User: The target is a CYTH domain-containing protein from Actinomycetes.

Target sequence: MLMMDKAGGVQGQSVCPGKYARVERERRFLLAEPPKPSTVTVTRVIADRYLVGTRLRLRRADFSDGRCERKLTQKVPVSRPGGVQGLITNTYLSPTEYDLLASLPAAVLSKTRFSVPPLGVDVFDGPLQGLVLAEAEFTTDEETQSFIPPSECVAEVTDDARFTGDGLSRPLAKSCSGGWLSTGSARSDIKDGALSARHKPQRHEQQSNGADYRSSELLDLAGQGHGATYQSSRD

Starting minibinder: DDDDDDDEEDLEALRRLLRTIDDPDDRPMRVALFLPRLYTRLAEDGGEDPEEARARVRRLAARAFRLLDELDDD

A model of the two together, with the target as the first chain:
């Protein structure tokens, strides 16, 4: 077929592919319950800030081994079914860079990600408590299409923008005009740190961060290639 | 069949719930949370085998997302 059924005029890339943008291939599923602990290989606590009015997500991830990862992600979605979500660009951040960007208005999602290969299973906290989403990442269209979801998956939401992180953040963004999700009684308390102790009701037991994994992954990507094989599964 | 009647009751209850939600942007999360609650009711309260309960949840999930799409078109 000379004129392939590709969105955006023959490959979309003729429009404006960024040098560092990559095609994101991901299928997404709902689960009825969190993963069994015996199947989990890695745990990370994730705080996502979806910057209001933008395509940018600021992420902090605290791994169970003590590493901490900070990154800024831009996702440019495509309008086609079948697991190609769009183009993704990641920039890894120092703590200072993260803190500067964290001052911007954002909708905040909190979740714990359990690695249950080939899935990353997100168990959400706070306003989305009870939600369990699983993601699987792929390098080729054939791998994406041939994947058979495990029986724990009860619905596939791959092509449903309402169940992306951005889509799930949209109701929360409506309440963040003051930079604060609808817990109004706690705005000044949160800034003072006294509410930091009470902030633990979100069950973010590993929310305190110490490690800066991100810089080592960037070095691995630049010199050793570790992160390249991992980047799509990291969301 | 009895399962079909129960499925219709569950879906109608979900439809009524979604109609009480003023902001359509809040409906997708309610659908997603309906599924774990359904599973708990089938497996814990009804005593169904977990895999059979998940299979029923999968069947109802497809219909629940269609319902969500119908309401979003309104």
């Amino acid at each position: 077929m000379l004129m392939m059924d590709k969105a955006g005029g023959v490959q979309g890339q003729s429009v404006c592919p960024g040098k560092y943008a990559r095609v994101e291939r991901e299928r997404r599923f709902l689960l009825a319950e969190p993963p069994k602990p015996s199947t989990v290989t890695v745990t990370r606590v994730i705080a996502d800030r979806y910057l209001v009015g933008t395509r940018l997500r600021l992420r902090r991830a605290d791994f169970s081994d003590g590493r901490c990862e900070r990154k800024l992600t831009q996702k440019v979605p495509v309008s086609r079914p079948g697991g190609v979500q769009g183009l993704i660009t990641n920039t890894y951040l120092s703590p200072t860079e993260y803190d500067l960007l964290a001052s911007l208005p954002a909708a905040v999602l909190s979740k714990t990600r359990f690695s249950v290969p080939p899935l990353g299973v997100d168990v959400f906290d706070g306003p989305l408590q009870g939600l369990v989403l699983a993601e699987a990442e792929f390098t080729t269209d054939e791998e994406t299409q041939s994947f058979i979801p495990p029986s724990e998956c009860v619905a596939e939401v791959t092509d449903d923008a309402r169940f992306t992180g951005d889509g799930l953040s949209r109701p929360l963004a409506k309440s963040c005009s003051g930079g604060w999700l609808s817990t109004g009684s706690a705005r000044s308390d949160i800034k003072d740190g006294a509410l930091s102790a009470r902030h633990k009701p979100q069950r973010h037991e590993q929310q305190s961060n110490g490690a800066d994994y991100r810089s080592s992954e960037l070095l691995d990507l630049a010199g050793q290639g570790h992160g390249a094989t991992y980047q799509s599964s990291r969301d | 069949d009895d399962d079909d009647d129960d499925d219709e009751e569950d879906l109608e209850a979900l439809r009524r719930l979604l109609r009480t939600i003023d902001d359509p942007d809040d409906r997708p999360m309610r659908v997603a949370l309906f599924l774990p609650r359904l599973y708990t009711r089938l497996a814990e309260d009804g005593g169904e085998d977990p895999e059979e309960a998940r299979a029923r949840v999968r069947r109802l999930a497809a219909r629940a997302f269609r319902l969500l799409d119908e309401l979003d078109d309104d």

All structures and binding effects here are predicted, and none has been measured.

What does L33F do in the first trial?

Model: It is predicted to destabilize the complex severely. Binder L33, in helix 2, rests against target G130 and L131, whereas the variant has no reliable placement. A rigid aromatic ring may fit poorly against this loop. The starting design remains the reference, the best design so far.

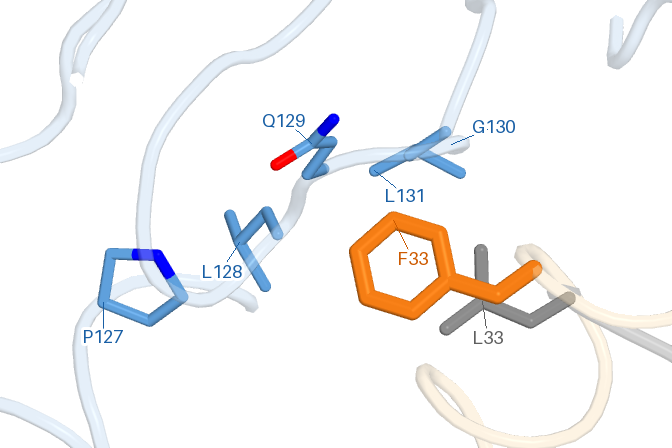
L33F beside target P127 to L131, with the old side chain gray, the new one orange and target residues blue. Dashes in these pictures mark polar contacts in a single prediction; the description keeps to bonds found in a majority of the models.

User: What about R58Q, in helix 3?

Model: This is a poorer predicted binder. Binder R58 hydrogen-bonds to the backbone of target S151 and C153 and lies against V154. The variant's position is uncertain, but shorter, neutral glutamine probably cannot replace those bonds.

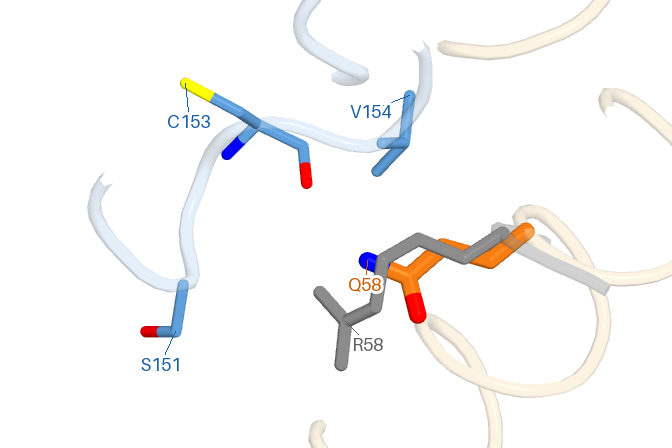
R58Q near target S151, C153 and V154.

User: And L35W, in helix 2?

Model: It is computed to be strongly unfavorable. Binder L35 only grazes target L30, V154 and A155. With tryptophan, no convincing arrangement emerges, suggesting too little room for its rings.

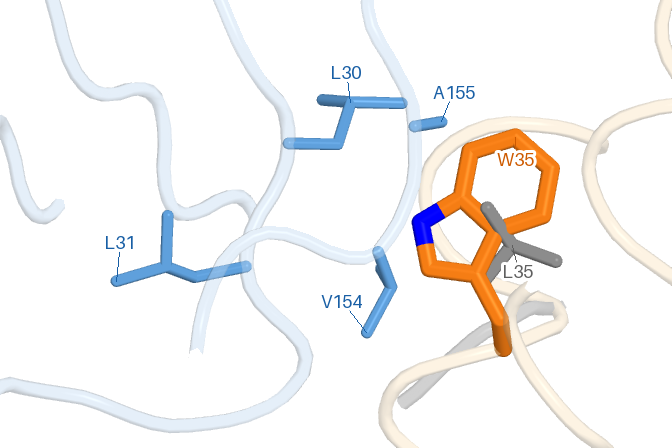
L35W with target L30, L31, V154 and A155.

User: How does D23E fare?

Model: It is predicted to be harmful. Binder D23, in a loop, forms a salt bridge with target K174, but E23 makes no lasting contact. The binder shifts, and its R54 loses a hydrogen bond to the backbone of target S151. The same charge on a longer side chain seems insufficient.

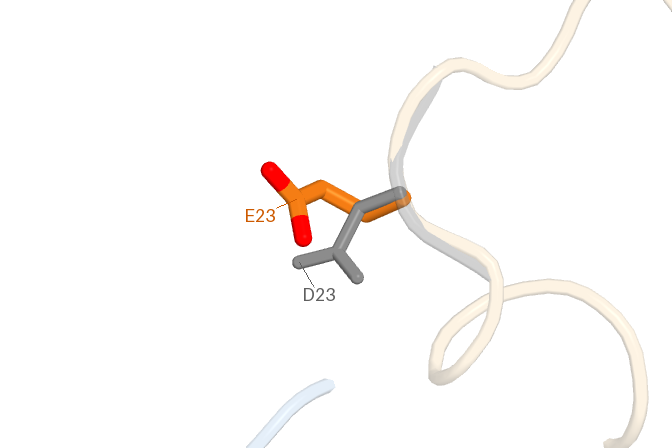
D23E, with no target residue near enough to draw.

User: And D23Y at the same position?

Model: Tyrosine makes a much poorer predicted binder. It cannot form the salt bridge to target K174, and the binder cannot be placed with confidence. Both substitutions suggest a preference for a short acidic side chain.

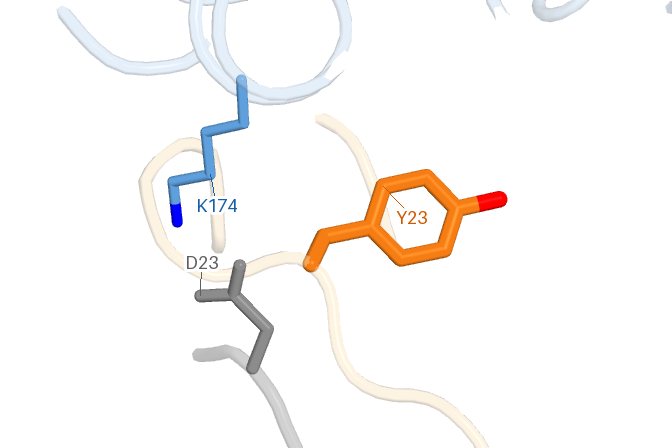
D23Y beside target K174.

User: What happens with L68Q, in helix 3?

Model: The substitution is predicted to destabilize the complex. Binder L68 leans on target R162, while the variant's placement is doubtful. Polar glutamine may be a worse partner for arginine's hydrocarbon stem.

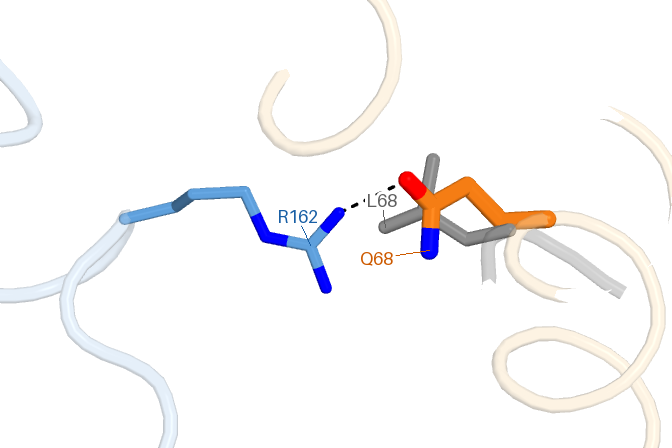
L68Q beside target R162.

User: What about L17Q, in helix 1?

Model: It is predicted to be helpful, and this variant becomes the reference. Neither residue touches the target consistently. The binder settles differently, but the contacts do not explain the gain.

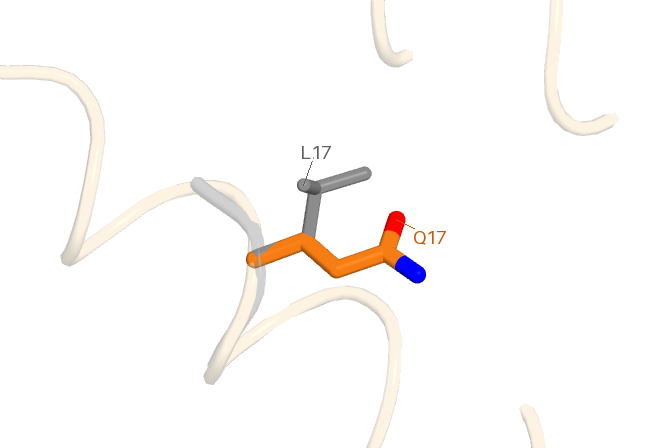
L17Q, with no target residue within drawing range.

User: How does D25N, in helix 2, compare?

Model: It is computed to be unfavorable. Binder D25 just brushes target P171 in this reference, as does N25, though the binder moves. D25 pairs with target K174 in the starting design, so losing a negative charge near there may matter.

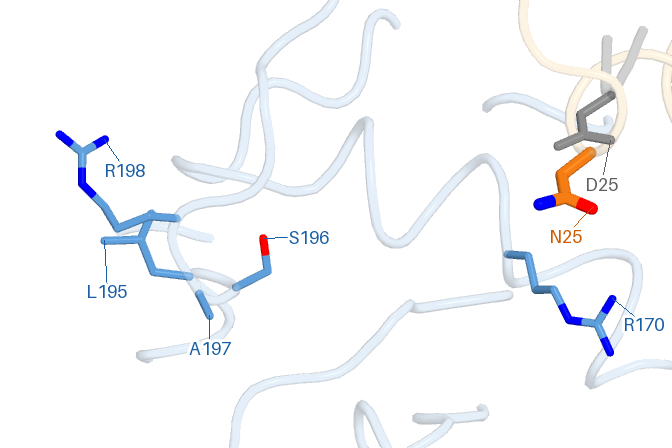
D25N with target R170 and L195 to R198.

User: And V57I, in helix 3?

Model: Isoleucine gives a poorer predicted binder. Both side chains sit against target V154, and binder D26 even gains a salt bridge to target K174. These contacts leave the loss unexplained.

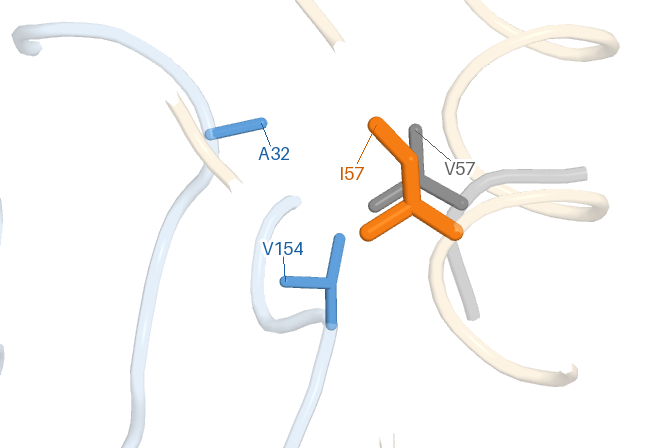
V57I near target A32 and V154.

User: What does F65L do, further along that helix?

Model: It is predicted to stabilize the complex and is carried forward. Binder F65 touches target L30, V157 and F163, whereas L65 keeps only F163. The binder shifts, bringing its L68 onto F163 and ending a close approach between its E44 and the like-charged target E33, though its R54 leaves target V154. A smaller hydrophobic side chain may let the helix seat better.

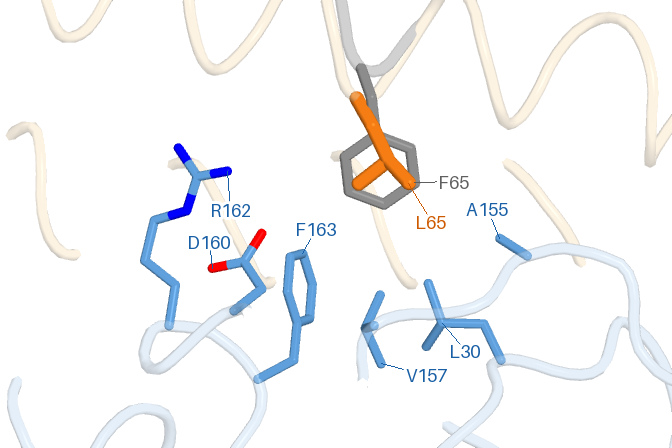
F65L among target L30, V157, R162 and F163.

User: What about P36Q, in helix 2?

Model: This is a better predicted binder and the new reference. Binder P36 contacts target A32, while Q36 lies against target G130. The binder repositions, and its L35 loses contact with target L30. Removing proline may ease the helix, or the new contact may help.

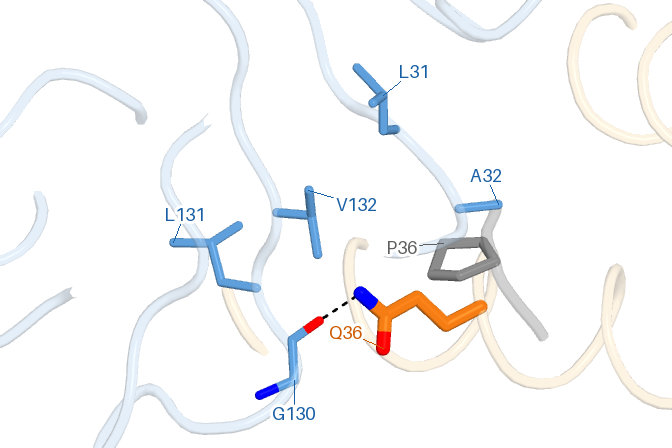
P36Q near target A32, G130 and L131.

User: And L65E?

Model: It is predicted to be very harmful, so leucine stays. Binder L65 rests on target F163, but the variant finds no dependable position. A charge probably suits this hydrophobic patch badly, especially with target D160 nearby.

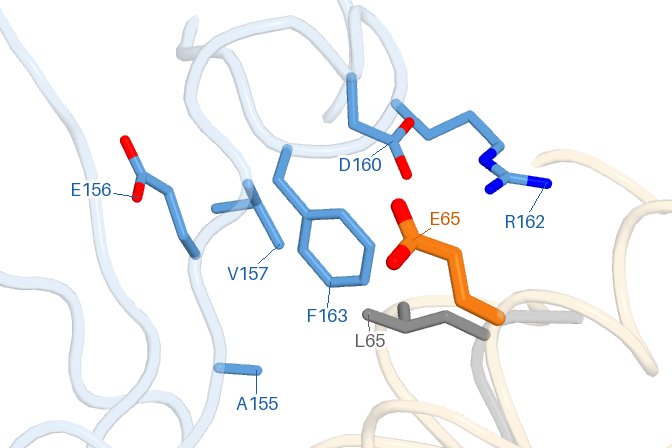
L65E with target V157, D160, R162 and F163.

User: How does the binder's A32G, in helix 2, turn out?

Model: It is computed to be favorable and joins the reference. Alanine skims target L131, and glycine lightly touches both G130 and L131. Binder L35, R54 and L65 gain contacts with target L30, S151 and V157, respectively, while binder M29 loses target L131. Glycine usually weakens helices, but dropping the methyl group may allow a closer fit.

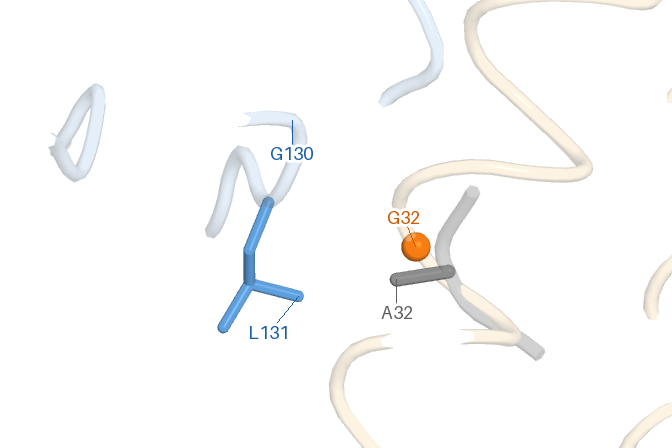
Binder A32G beside target G130 and L131.

User: What about T40R, also in helix 2?

Model: It is predicted to be harmless but no real improvement, so T40 stays. Neither side chain holds a persistent contact with the target.

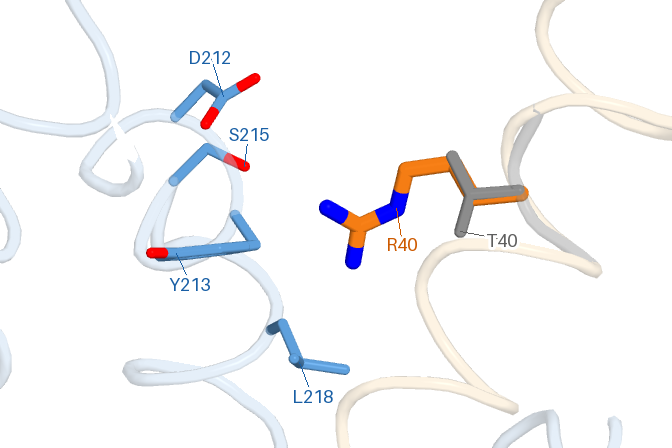
T40R with target D212, Y213, S215 and L218.

User: And its neighbor, with Y39H?

Model: Histidine is predicted to destabilize the complex. Like binder Y39, it lies against target A32 and E33 and hydrogen-bonds to E33. Elsewhere, binder L33 gains contact with target G130 and binder L68 gains a backbone hydrogen bond to target R162, but binder E51 loses its bond to target S151. That loss or the smaller ring could be responsible.

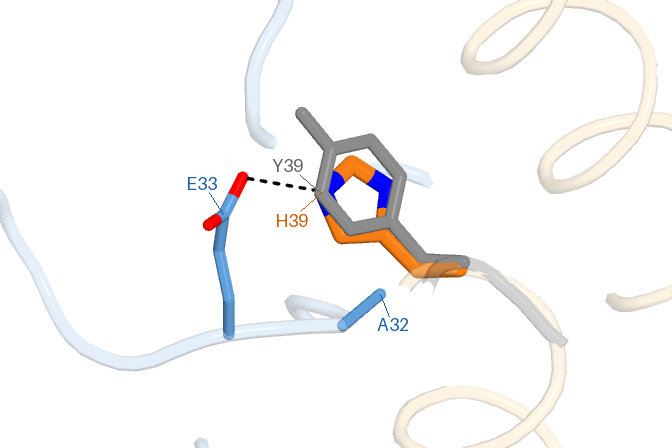
Y39H beside target A32 and E33.

User: What does Q36A do?

Model: It is computed to be unfavorable. Binder Q36 rests on target G130, while alanine hardly reaches target A32 and G130. Binder L35 and R54 also lose their packing against target L30 and S151. Glutamine's benefit therefore seems to involve its side chain, beyond simply removing proline.

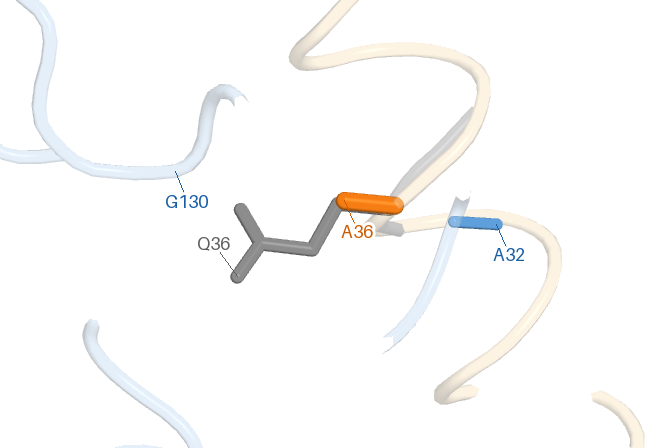
Q36A near target A32 and G130.

User: And L33M?

Model: It is predicted to be roughly neutral, and the reference is unchanged. Binder L33 now only grazes target Q129 and G130, while M33 settles against L128 and G130. A flexible chain seems tolerated where phenylalanine, in the starting design, is not.

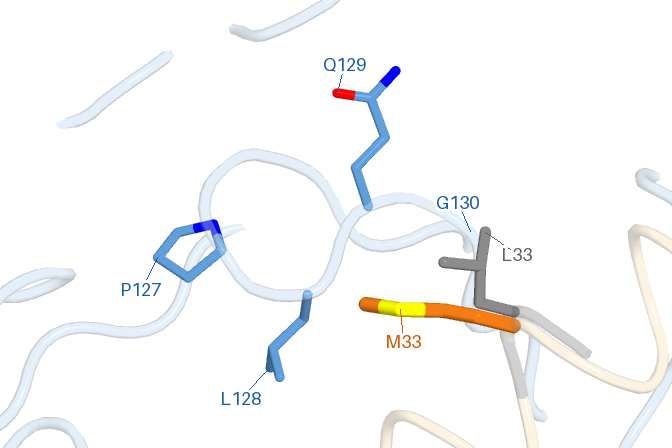
L33M beside target P127 to G130.

User: Which design is best overall, and what does this target want?

Model: The best carries L17Q, A32G, P36Q and F65L. It is a far better predicted binder than the start, with a confidently modelled interface.

Final sequence: DDDDDDDEEDLEALRRQLRTIDDPDDRPMRVGLFLQRLYTRLAEDGGEDPEEARARVRRLAARALRLLDELDDD

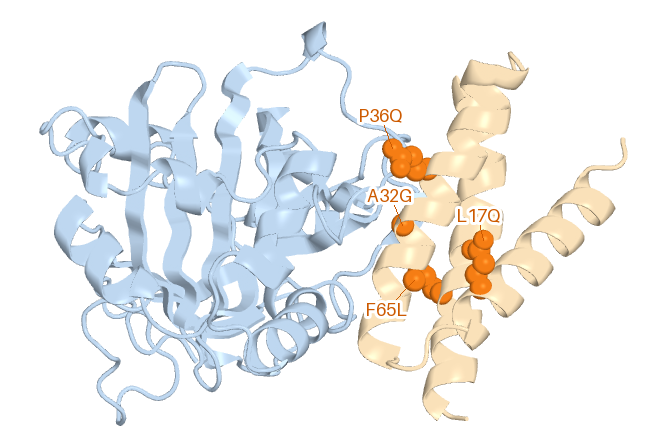
The final complex, with the target pale blue, the binder pale orange and the substituted side chains as orange spheres.

The predictions favor a hydrophobic center of moderately sized side chains: binder L35 against target L30, V57 against target V154, L65 against target V157 and F163, and L68 against target R162 and F163. Along the target loop from L128 to L131, they favor binder G32 and Q36, with leucine or methionine at 33.

Around this center, the modelled complex relies on polar and charged partners. Binder D23 and D25 pair with target K174, and binder R58 hydrogen-bonds to the backbone of target S151. Binder Y39 covers target A32 and bonds to E33. Salt bridges also join binder R54 to target E33, and binder D69 and D72 to target R162, though no trial tests them. Away from the interface, glutamine is favored over leucine at binder position 17.

The predictions argue most strongly against large rings at binder positions 23, 33 and 35 and a negative charge at 65. They also disfavor glutamine at 58 or 68, alanine at 36, and even the modest substitutions D23E, D25N, V57I and Y39H.